Researcher: The target is the baculoviral IAP repeat-containing protein 5.1-like from Cypriniformes.

Target sequence: MSNAEVIASRLLTFNQMYSYEKRLQTFSEWPFREDCQCTPELMAKAGFVHCPSENEPDVACCFYCLRELEGWEPEDNPWSEHAKRSPNCAFLHMKKTFDKLTAIEYFQLEQERLRIYIKKMGHRKIAFFRDEVETTSKNLRALI

Starting nanobody, numbered sequentially along the chain: EVQLVESGGGLVQAGGSLRLSCVASGITSLTRAIAWYRQPPGNERDWVATIHKTKANYADSVKGRFTVSRDNAKNTLYLQMNSLEPEDTATYYCWDFKNKIWGQGTLVTVSS

Backbone model:
Amino acid sequence: MSNAEVIASRLLTFNQMYSYEKRLQTFSEWPFREDCQCTPELMAKAGFVHCPSENEPDVACCFYCLRELEGWEPEDNPWSEHAKRSPNCAFLHMKKTFDKLTAIEYFQLEQERLRIYIKKMGHRKIAFFRDEVETTSKNLRALI
Amino acid sequence: EVQLVESGGGLVQAGGSLRLSCVASGITSLTRAIAWYRQPPGNERDWVATIHKTKANYADSVKGRFTVSRDNAKNTLYLQMNSLEPEDTATYYCWDFKNKIWGQGTLVTVSS
């Protein structure tokens, strides 16, 4: 399981996801289009990127804070769901669109995004190591 | 337990029509969102259509040719496929968003 490798890949590729249009393009296979709240447009406006898996076609991930949400229903409001689950995400508090950010504002956002990603990668690696220790301990006990 | 069972697939000539059925068993919530997906041979699953209540959304590639309908008395979702093209050849699946289950699939083959 390469959860840390997934986060590392996203570190390199999600910097372009400050663009609303780039986020919107990821929703071409999104199953909710019309007569619903969780449209591709509103999903992208809320900072989400479509991240489907083989078994879960409606997984969405915030490009900035990496919050993953699934189990979407047509009446779910993407902004509200994002804010409920990650109220401190700096993307949700941006006062400007990406094209209006100064270089310093962009750099500050990128510093925080990178810090978030690095912290989550480290957490995933620590969790993986702890799982390996637990498995080894269980195997040693079985030799008794 | 909720199960989805697709049926109605088969071999059809280009330009023909088929009607697929997806029967839900158990305590079903067909008033919730249910979708049709398809998996062409050797490819990933593609979204086809979603129905919620009485409203349906369609992928661009099938809009105007495919129609989803629902019969709540029979707990059945239908996919009417008209003007079939060889590119519509795929295994067709139902997906229930609430219960996160797939059906077993039904194969549709469109010959030229």

Modeller: All structures and binding effects here are computed rather than measured, so they may be mistaken.

Researcher: Asn57, in the binder's CDR2, rests against the target's Arg33 and Glu34 and hydrogen-bonds to their backbone. Does N57Y give the target a stronger partner?

Modeller: No, a weaker one is predicted, so Asn57 stays. The variant has no reliable modelled pose, which leaves the cause uncertain. Tyrosine may be unable to replace the amide's backbone bonds.

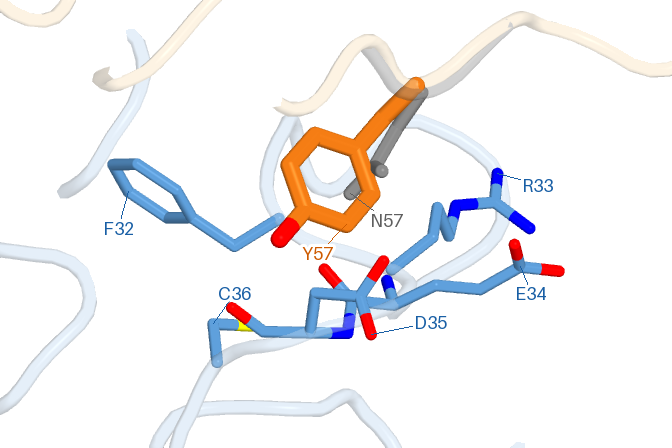
N57Y laid onto the parent's pose near target residues Phe32 to Cys36, with the old side chain gray, the new one orange and the target blue. In every panel, a dashed line is a polar contact in that particular model; the text goes by what most predictions agree on, which may be fewer bonds.

Researcher: His52, also in CDR2, touches the target's Pro74. Where does H52Y stand relative to the parent?

Modeller: Ahead in predicted binding, and it becomes the parent. Tyr52 keeps Pro74, reaches the target's Phe32 and Cys36, and hydrogen-bonds to the Glu34 backbone. The longer ring probably helps by covering more nonpolar surface.

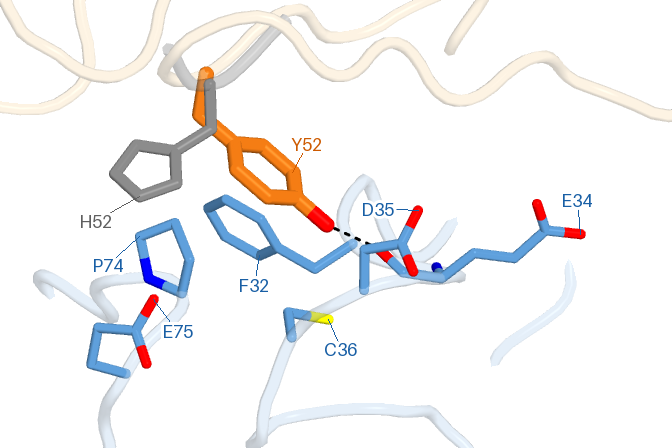
H52Y beside the target's Phe32, Glu34, Cys36 and Pro74.

Researcher: In this parent, Ala33 of CDR1 lies against the target's Phe32. Is A33F likely to harm binding?

Modeller: Yes, the predicted harm is large, and alanine is kept. No convincing pose emerges. A position where a methyl group already meets the target may have no room for a phenyl ring.

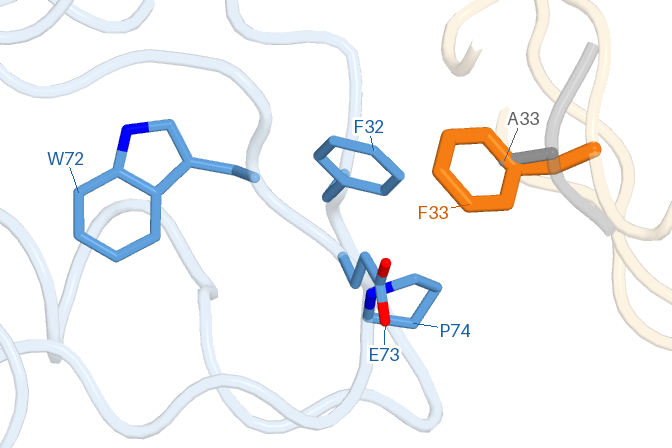
A33F placed on the parent's pose, near the target's Phe32, Trp72 and Pro74.

Researcher: The binder's Asn57 still bonds to the backbone of the target's Arg33 and Glu34, and leans on Arg33. Should N57W be considered a gain-of-binding mutation?

Modeller: Yes, it gains predicted binding and is carried forward. Trp57 contacts the target's Phe32, Arg33, Cys36 and Pro74 while retaining a bond to the Glu34 backbone. The binder's Lys55 gains a bond to the target's Asp35 backbone, while Tyr52 gives up Phe32, Glu34 and Cys36. The indole seems to take over that patch, combining a broad face with a hydrogen-bond donor.

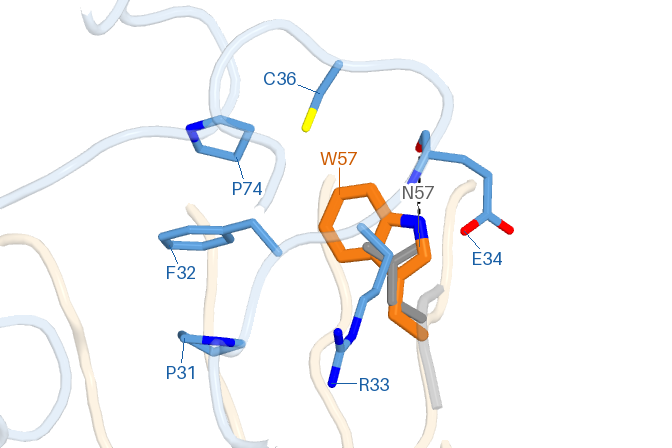
N57W among the target's Phe32, Arg33, Glu34, Cys36 and Pro74.

Researcher: Thr50 in CDR2 hydrogen-bonds to the backbone of the target's Pro31 and touches Phe32. Does T50S make a stronger partner?

Modeller: No, a much weaker one is expected, with no dependable pose, so Thr50 remains. Serine has the hydroxyl but lacks the methyl, which may both fill space and hold the hydroxyl in position.

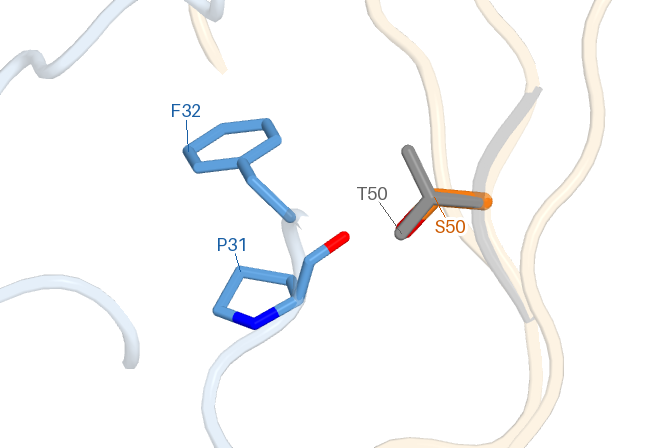
T50S overlaid on the parent's pose beside the target's Pro31 and Phe32.

Researcher: Phe97 in CDR3 sits against the target's Pro31, Phe32 and Asp58. How does F97Y compare with the parent?

Modeller: It falls far behind in predicted binding and is dropped. Its placement is uncertain, but the added hydroxyl could be crowded or buried without a partner.

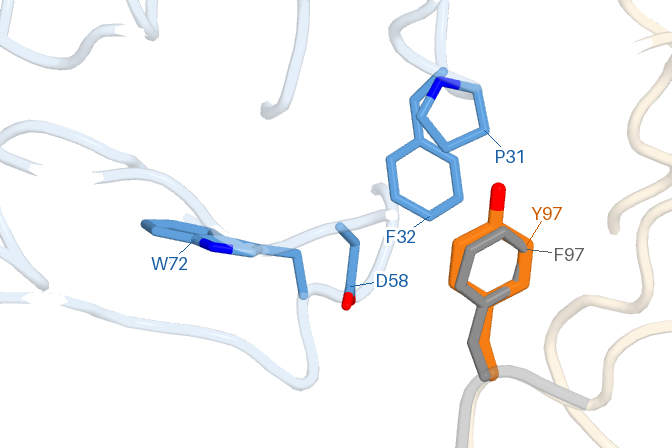
F97Y laid onto the parent's pose near the target's Pro31, Phe32, Asp58 and Trp72.

Researcher: The binder's Trp57 covers the target's Phe32, Arg33, Cys36 and Pro74, and bonds to the Glu34 backbone. Is W57D likely to be harmful?

Modeller: Yes, severely so in the prediction, and Trp57 stays. There is no trustworthy pose to inspect. Aspartate removes the ring and would put a negative charge near the target's Glu34 and Asp35, and either could hurt.

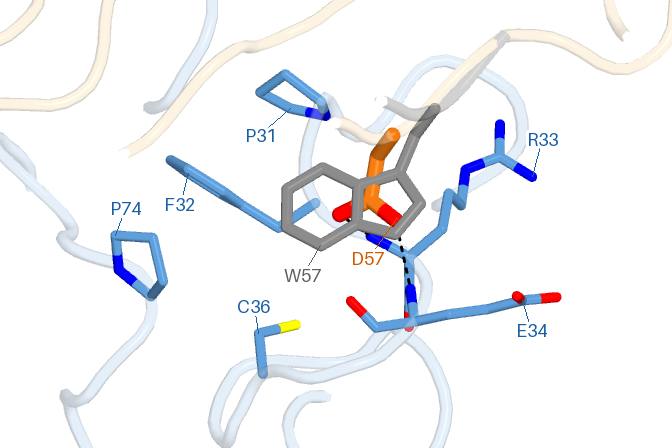
W57D with the target's Phe32, Arg33, Glu34, Cys36 and Pro74.

Researcher: Starting from those same tryptophan contacts, is W57Q a gain-of-binding mutation?

Modeller: No, it loses a great deal of predicted binding and is set aside. Gln57 touches the target's Arg33 and Glu34 and bonds to their backbone, but misses Phe32, Cys36 and Pro74. The binder's Trp47, Lys55 and Trp102 also lose contacts. Since glutamine is neutral, the missing ring appears costly even without an added charge.

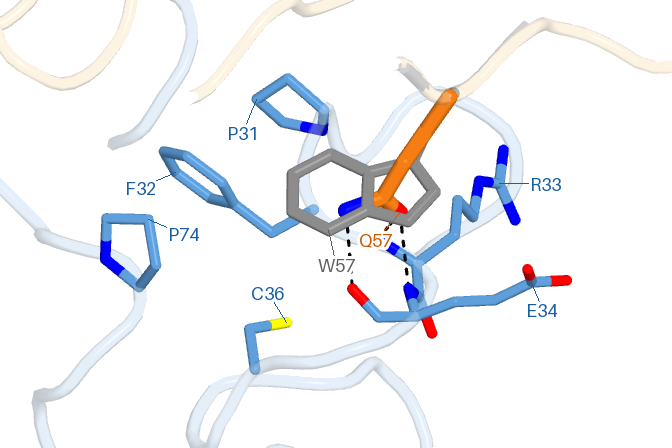
W57Q alongside the target's Phe32, Arg33, Glu34, Cys36 and Pro74.

Researcher: Back at the binder's Thr50, with its bond to the target's Pro31 backbone and its contact with Phe32, does T50V offer a stronger partner?

Modeller: No, a far weaker one is predicted, and the parent stands. Val50 nestles against Pro31 and Phe32, but cannot make the hydrogen bond. The binder's Ala33 gains contact with the target's Phe32, and Trp47 loses its packing against the target's Glu29. Valine has nearly the shape of threonine, so the hydroxyl probably matters greatly.

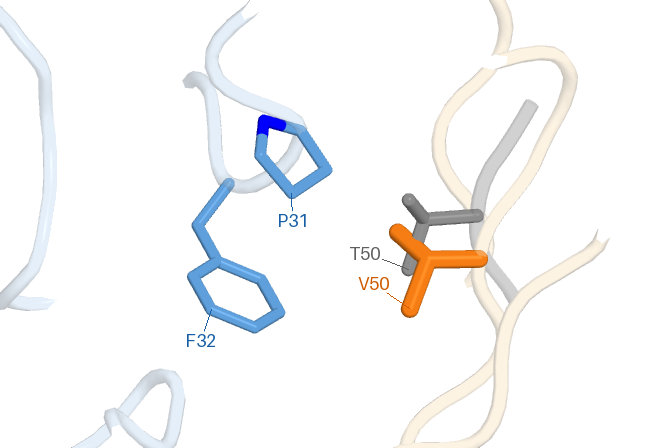
T50V next to the target's Pro31 and Phe32.

Researcher: Lys100 in CDR3 forms salt bridges with the target's Glu56 and Glu70. Where does K100R stand?

Modeller: Ahead of the parent in predicted binding, and it takes over. Arg100 pairs with the target's Asp58 instead and rests on Glu70, while the binder's Phe97 loses touch with Asp58. The longer reach and flat guanidinium group may suit this acidic patch better.

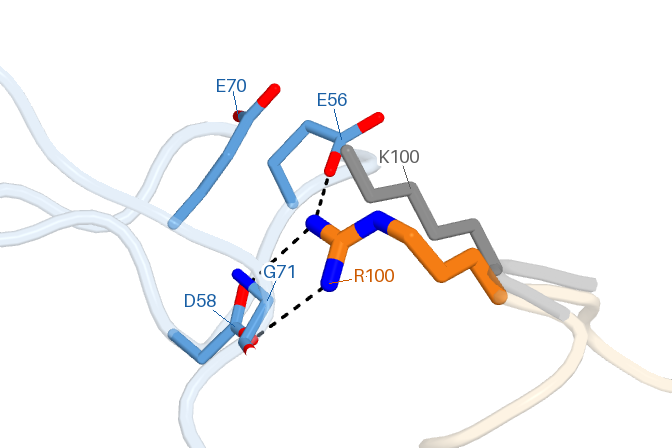
K100R among the target's Glu56, Asp58, Glu70 and Gly71.

Researcher: The binder's Phe97 now touches just the target's Pro31 and Phe32. Is F97Y likely to be harmful in this parent?

Modeller: Yes, a large loss is again predicted, without a credible pose, and Phe97 is retained. The hydroxyl seems unwelcome whether the binder has lysine or arginine at 100.

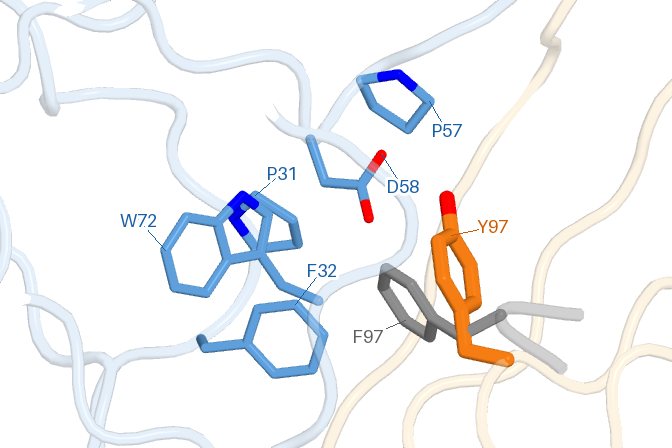
F97Y near the target's Pro31, Phe32, Pro57, Asp58 and Trp72.

Researcher: From the same contacts with Pro31 and Phe32, should F97L count as a gain of binding?

Modeller: No, it loses binding in the prediction and is not kept. Leu97 holds on to the target's Phe32 but not Pro31, although the binder's Trp95 picks up the target's Asp58. Leucine is nonpolar too, but probably cannot span the site as the flat ring does.

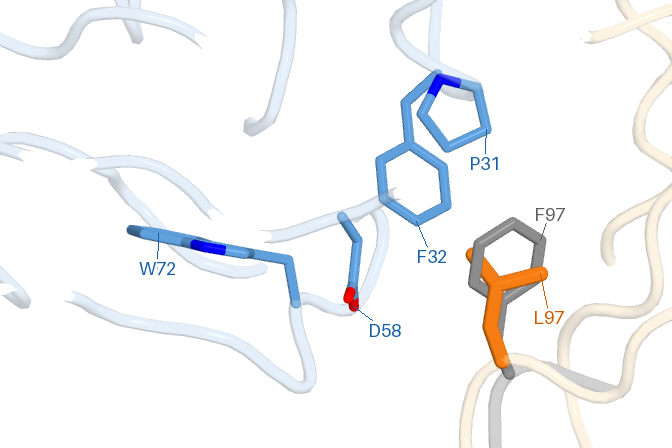
F97L with the target's Pro31, Phe32, Asp58 and Trp72.

Researcher: The binder's Trp57 still spans the target's Phe32, Arg33, Cys36 and Pro74, with its bond to Glu34. Does W57D make a stronger partner now that Arg100 is present?

Modeller: No, it is predicted to be much weaker, so tryptophan remains. Here Asp57 is modelled bonding to the backbone of the target's Arg33 and Glu34, but packing only against Arg33. As with glutamine, backbone bonds apparently cannot make up for the lost nonpolar contact.

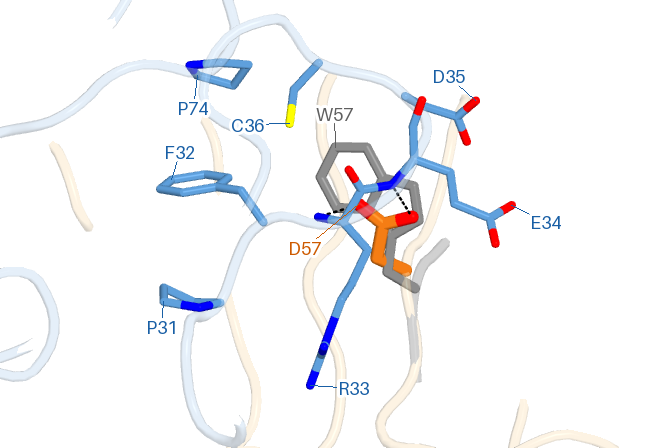
W57D beside target residues Pro31 to Cys36 and Pro74.

Researcher: In this parent, the binder's Thr50 holds the target through its bond to the Pro31 backbone. Where does T50K stand?

Modeller: Far behind in predicted binding, and it is discarded. No pose can be relied on, but a long, charged side chain is probably hard to accommodate so close to the target's backbone.

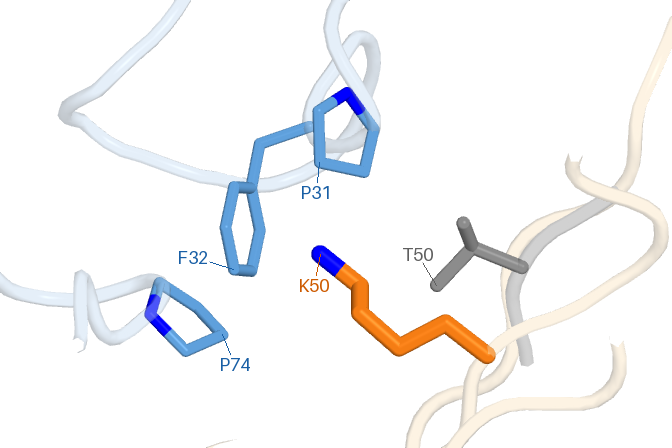
T50K near the target's Pro31, Phe32 and Pro74.

Researcher: The binder's Arg32, in CDR1, makes a salt bridge with the target's Glu73. Is R32H likely to be harmful?

Modeller: No, it is predicted to be beneficial and becomes the parent. His32 has no consistent contact with the target, so the contacts don't explain the gain. The salt bridge, at least, appears dispensable.

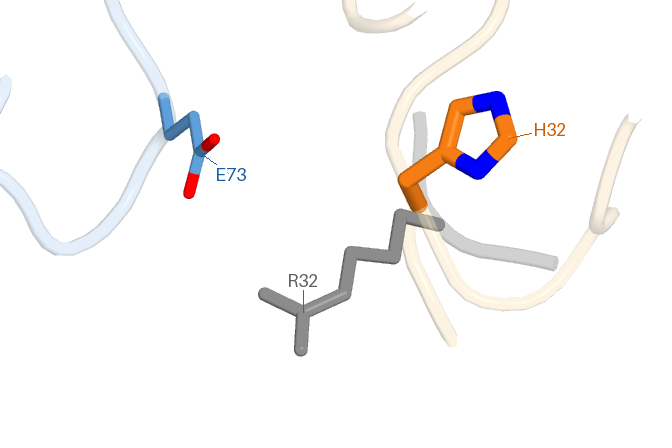
R32H with the target's Glu73.

Researcher: The binder's Trp57 again contacts the target's Phe32, Arg33, Cys36 and Pro74 and bonds to the Glu34 backbone. Is W57Y a gain-of-binding mutation?

Modeller: No, predicted binding drops, and Trp57 is kept. Tyr57 preserves Phe32, Arg33 and Cys36 but loses Pro74 and the backbone bond. The binder's Tyr52 and Lys53 gain polar contacts with the target's Glu75, and Trp47 reaches the target's Trp30, while Ala33 and Lys55 lose packing. Tyrosine also trailed asparagine earlier, which suggests that a ring alone is not enough and the backbone bond counts too.

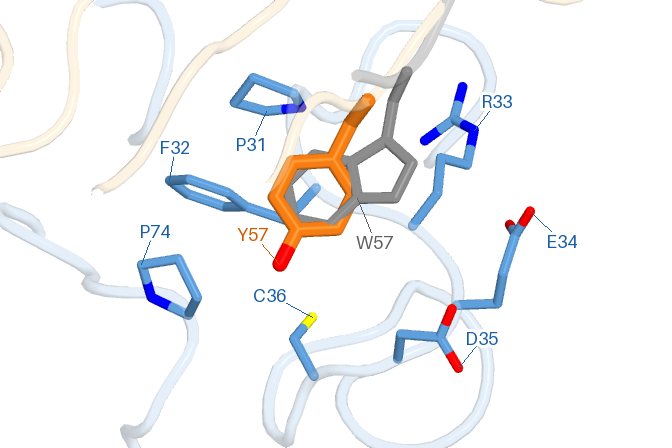
W57Y among the target's Phe32, Arg33, Glu34, Cys36 and Pro74.

Researcher: The binder's Thr50 bonds to the target's Pro31 backbone and once more touches Phe32. Does T50N give the target a stronger partner?

Modeller: No, a far weaker one is predicted, and the parent is unchanged. Asn50 keeps the bond and touches Pro31, but loses Phe32. The binder's Trp57 also loses that phenylalanine, and Ala33 and Lys55 lose contacts. Taken with serine, valine and lysine, this suggests the site needs both threonine's hydroxyl and its compact, branched shape.

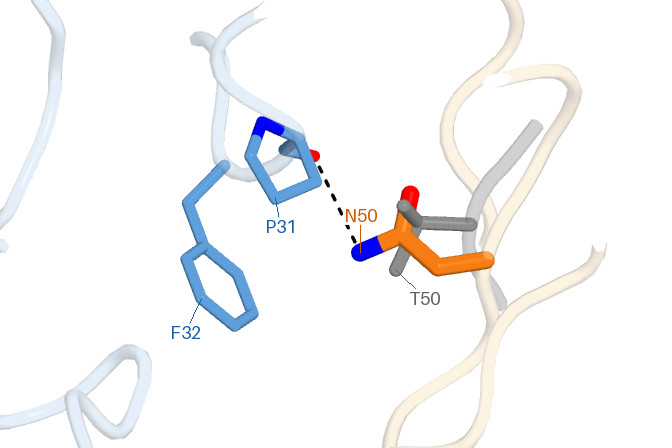
T50N beside the target's Pro31 and Phe32.

Researcher: Which design is best overall?

Modeller: The one carrying R32H, H52Y, N57W and K100R. It is predicted to bind far better than the starting nanobody, and its interface is modelled with confidence.

Final sequence: EVQLVESGGGLVQAGGSLRLSCVASGITSLTHAIAWYRQPPGNERDWVATIYKTKAWYADSVKGRFTVSRDNAKNTLYLQMNSLEPEDTATYYCWDFKNRIWGQGTLVTVSS

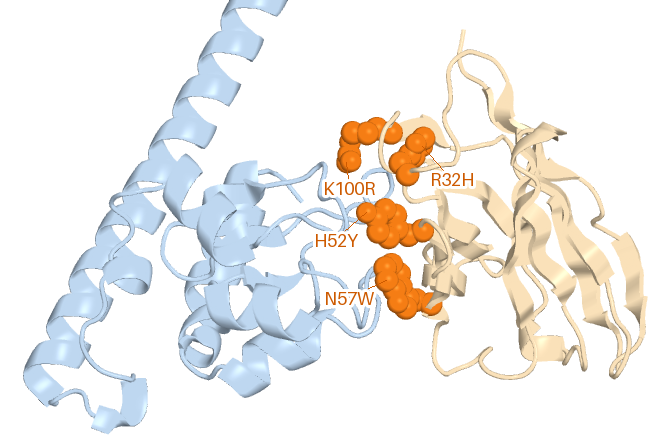
The whole final complex, with the target pale blue, the binder pale orange and the side chains that differ from the start as orange spheres.

Researcher: What does this target want from a binder?

Modeller: The predictions favor a close fit around the target's Pro31 and Phe32, with hydrogen bonds to that loop's backbone. On the binder, this means threonine at 50, a plain phenyl ring at 97, and tryptophan at 57 to bridge the loop and the target's Pro74 while bonding to Glu34. Tyrosine is preferred to histidine at 52, and arginine to lysine at 100, facing the target's Asp58. Histidine is favored over arginine at 32, for unclear reasons.

The binder's Trp47 also lies along that loop, and its Tyr37, Trp95 and Trp102 gather around the target's Pro57, though these positions are untested.

The predictions argue against a bulky ring at binder position 33, a hydroxyl or a smaller side chain at 97, and replacing Trp57 with aspartate, glutamine or tyrosine. They also disfavor every substitute tried for Thr50, even those that closely resemble it.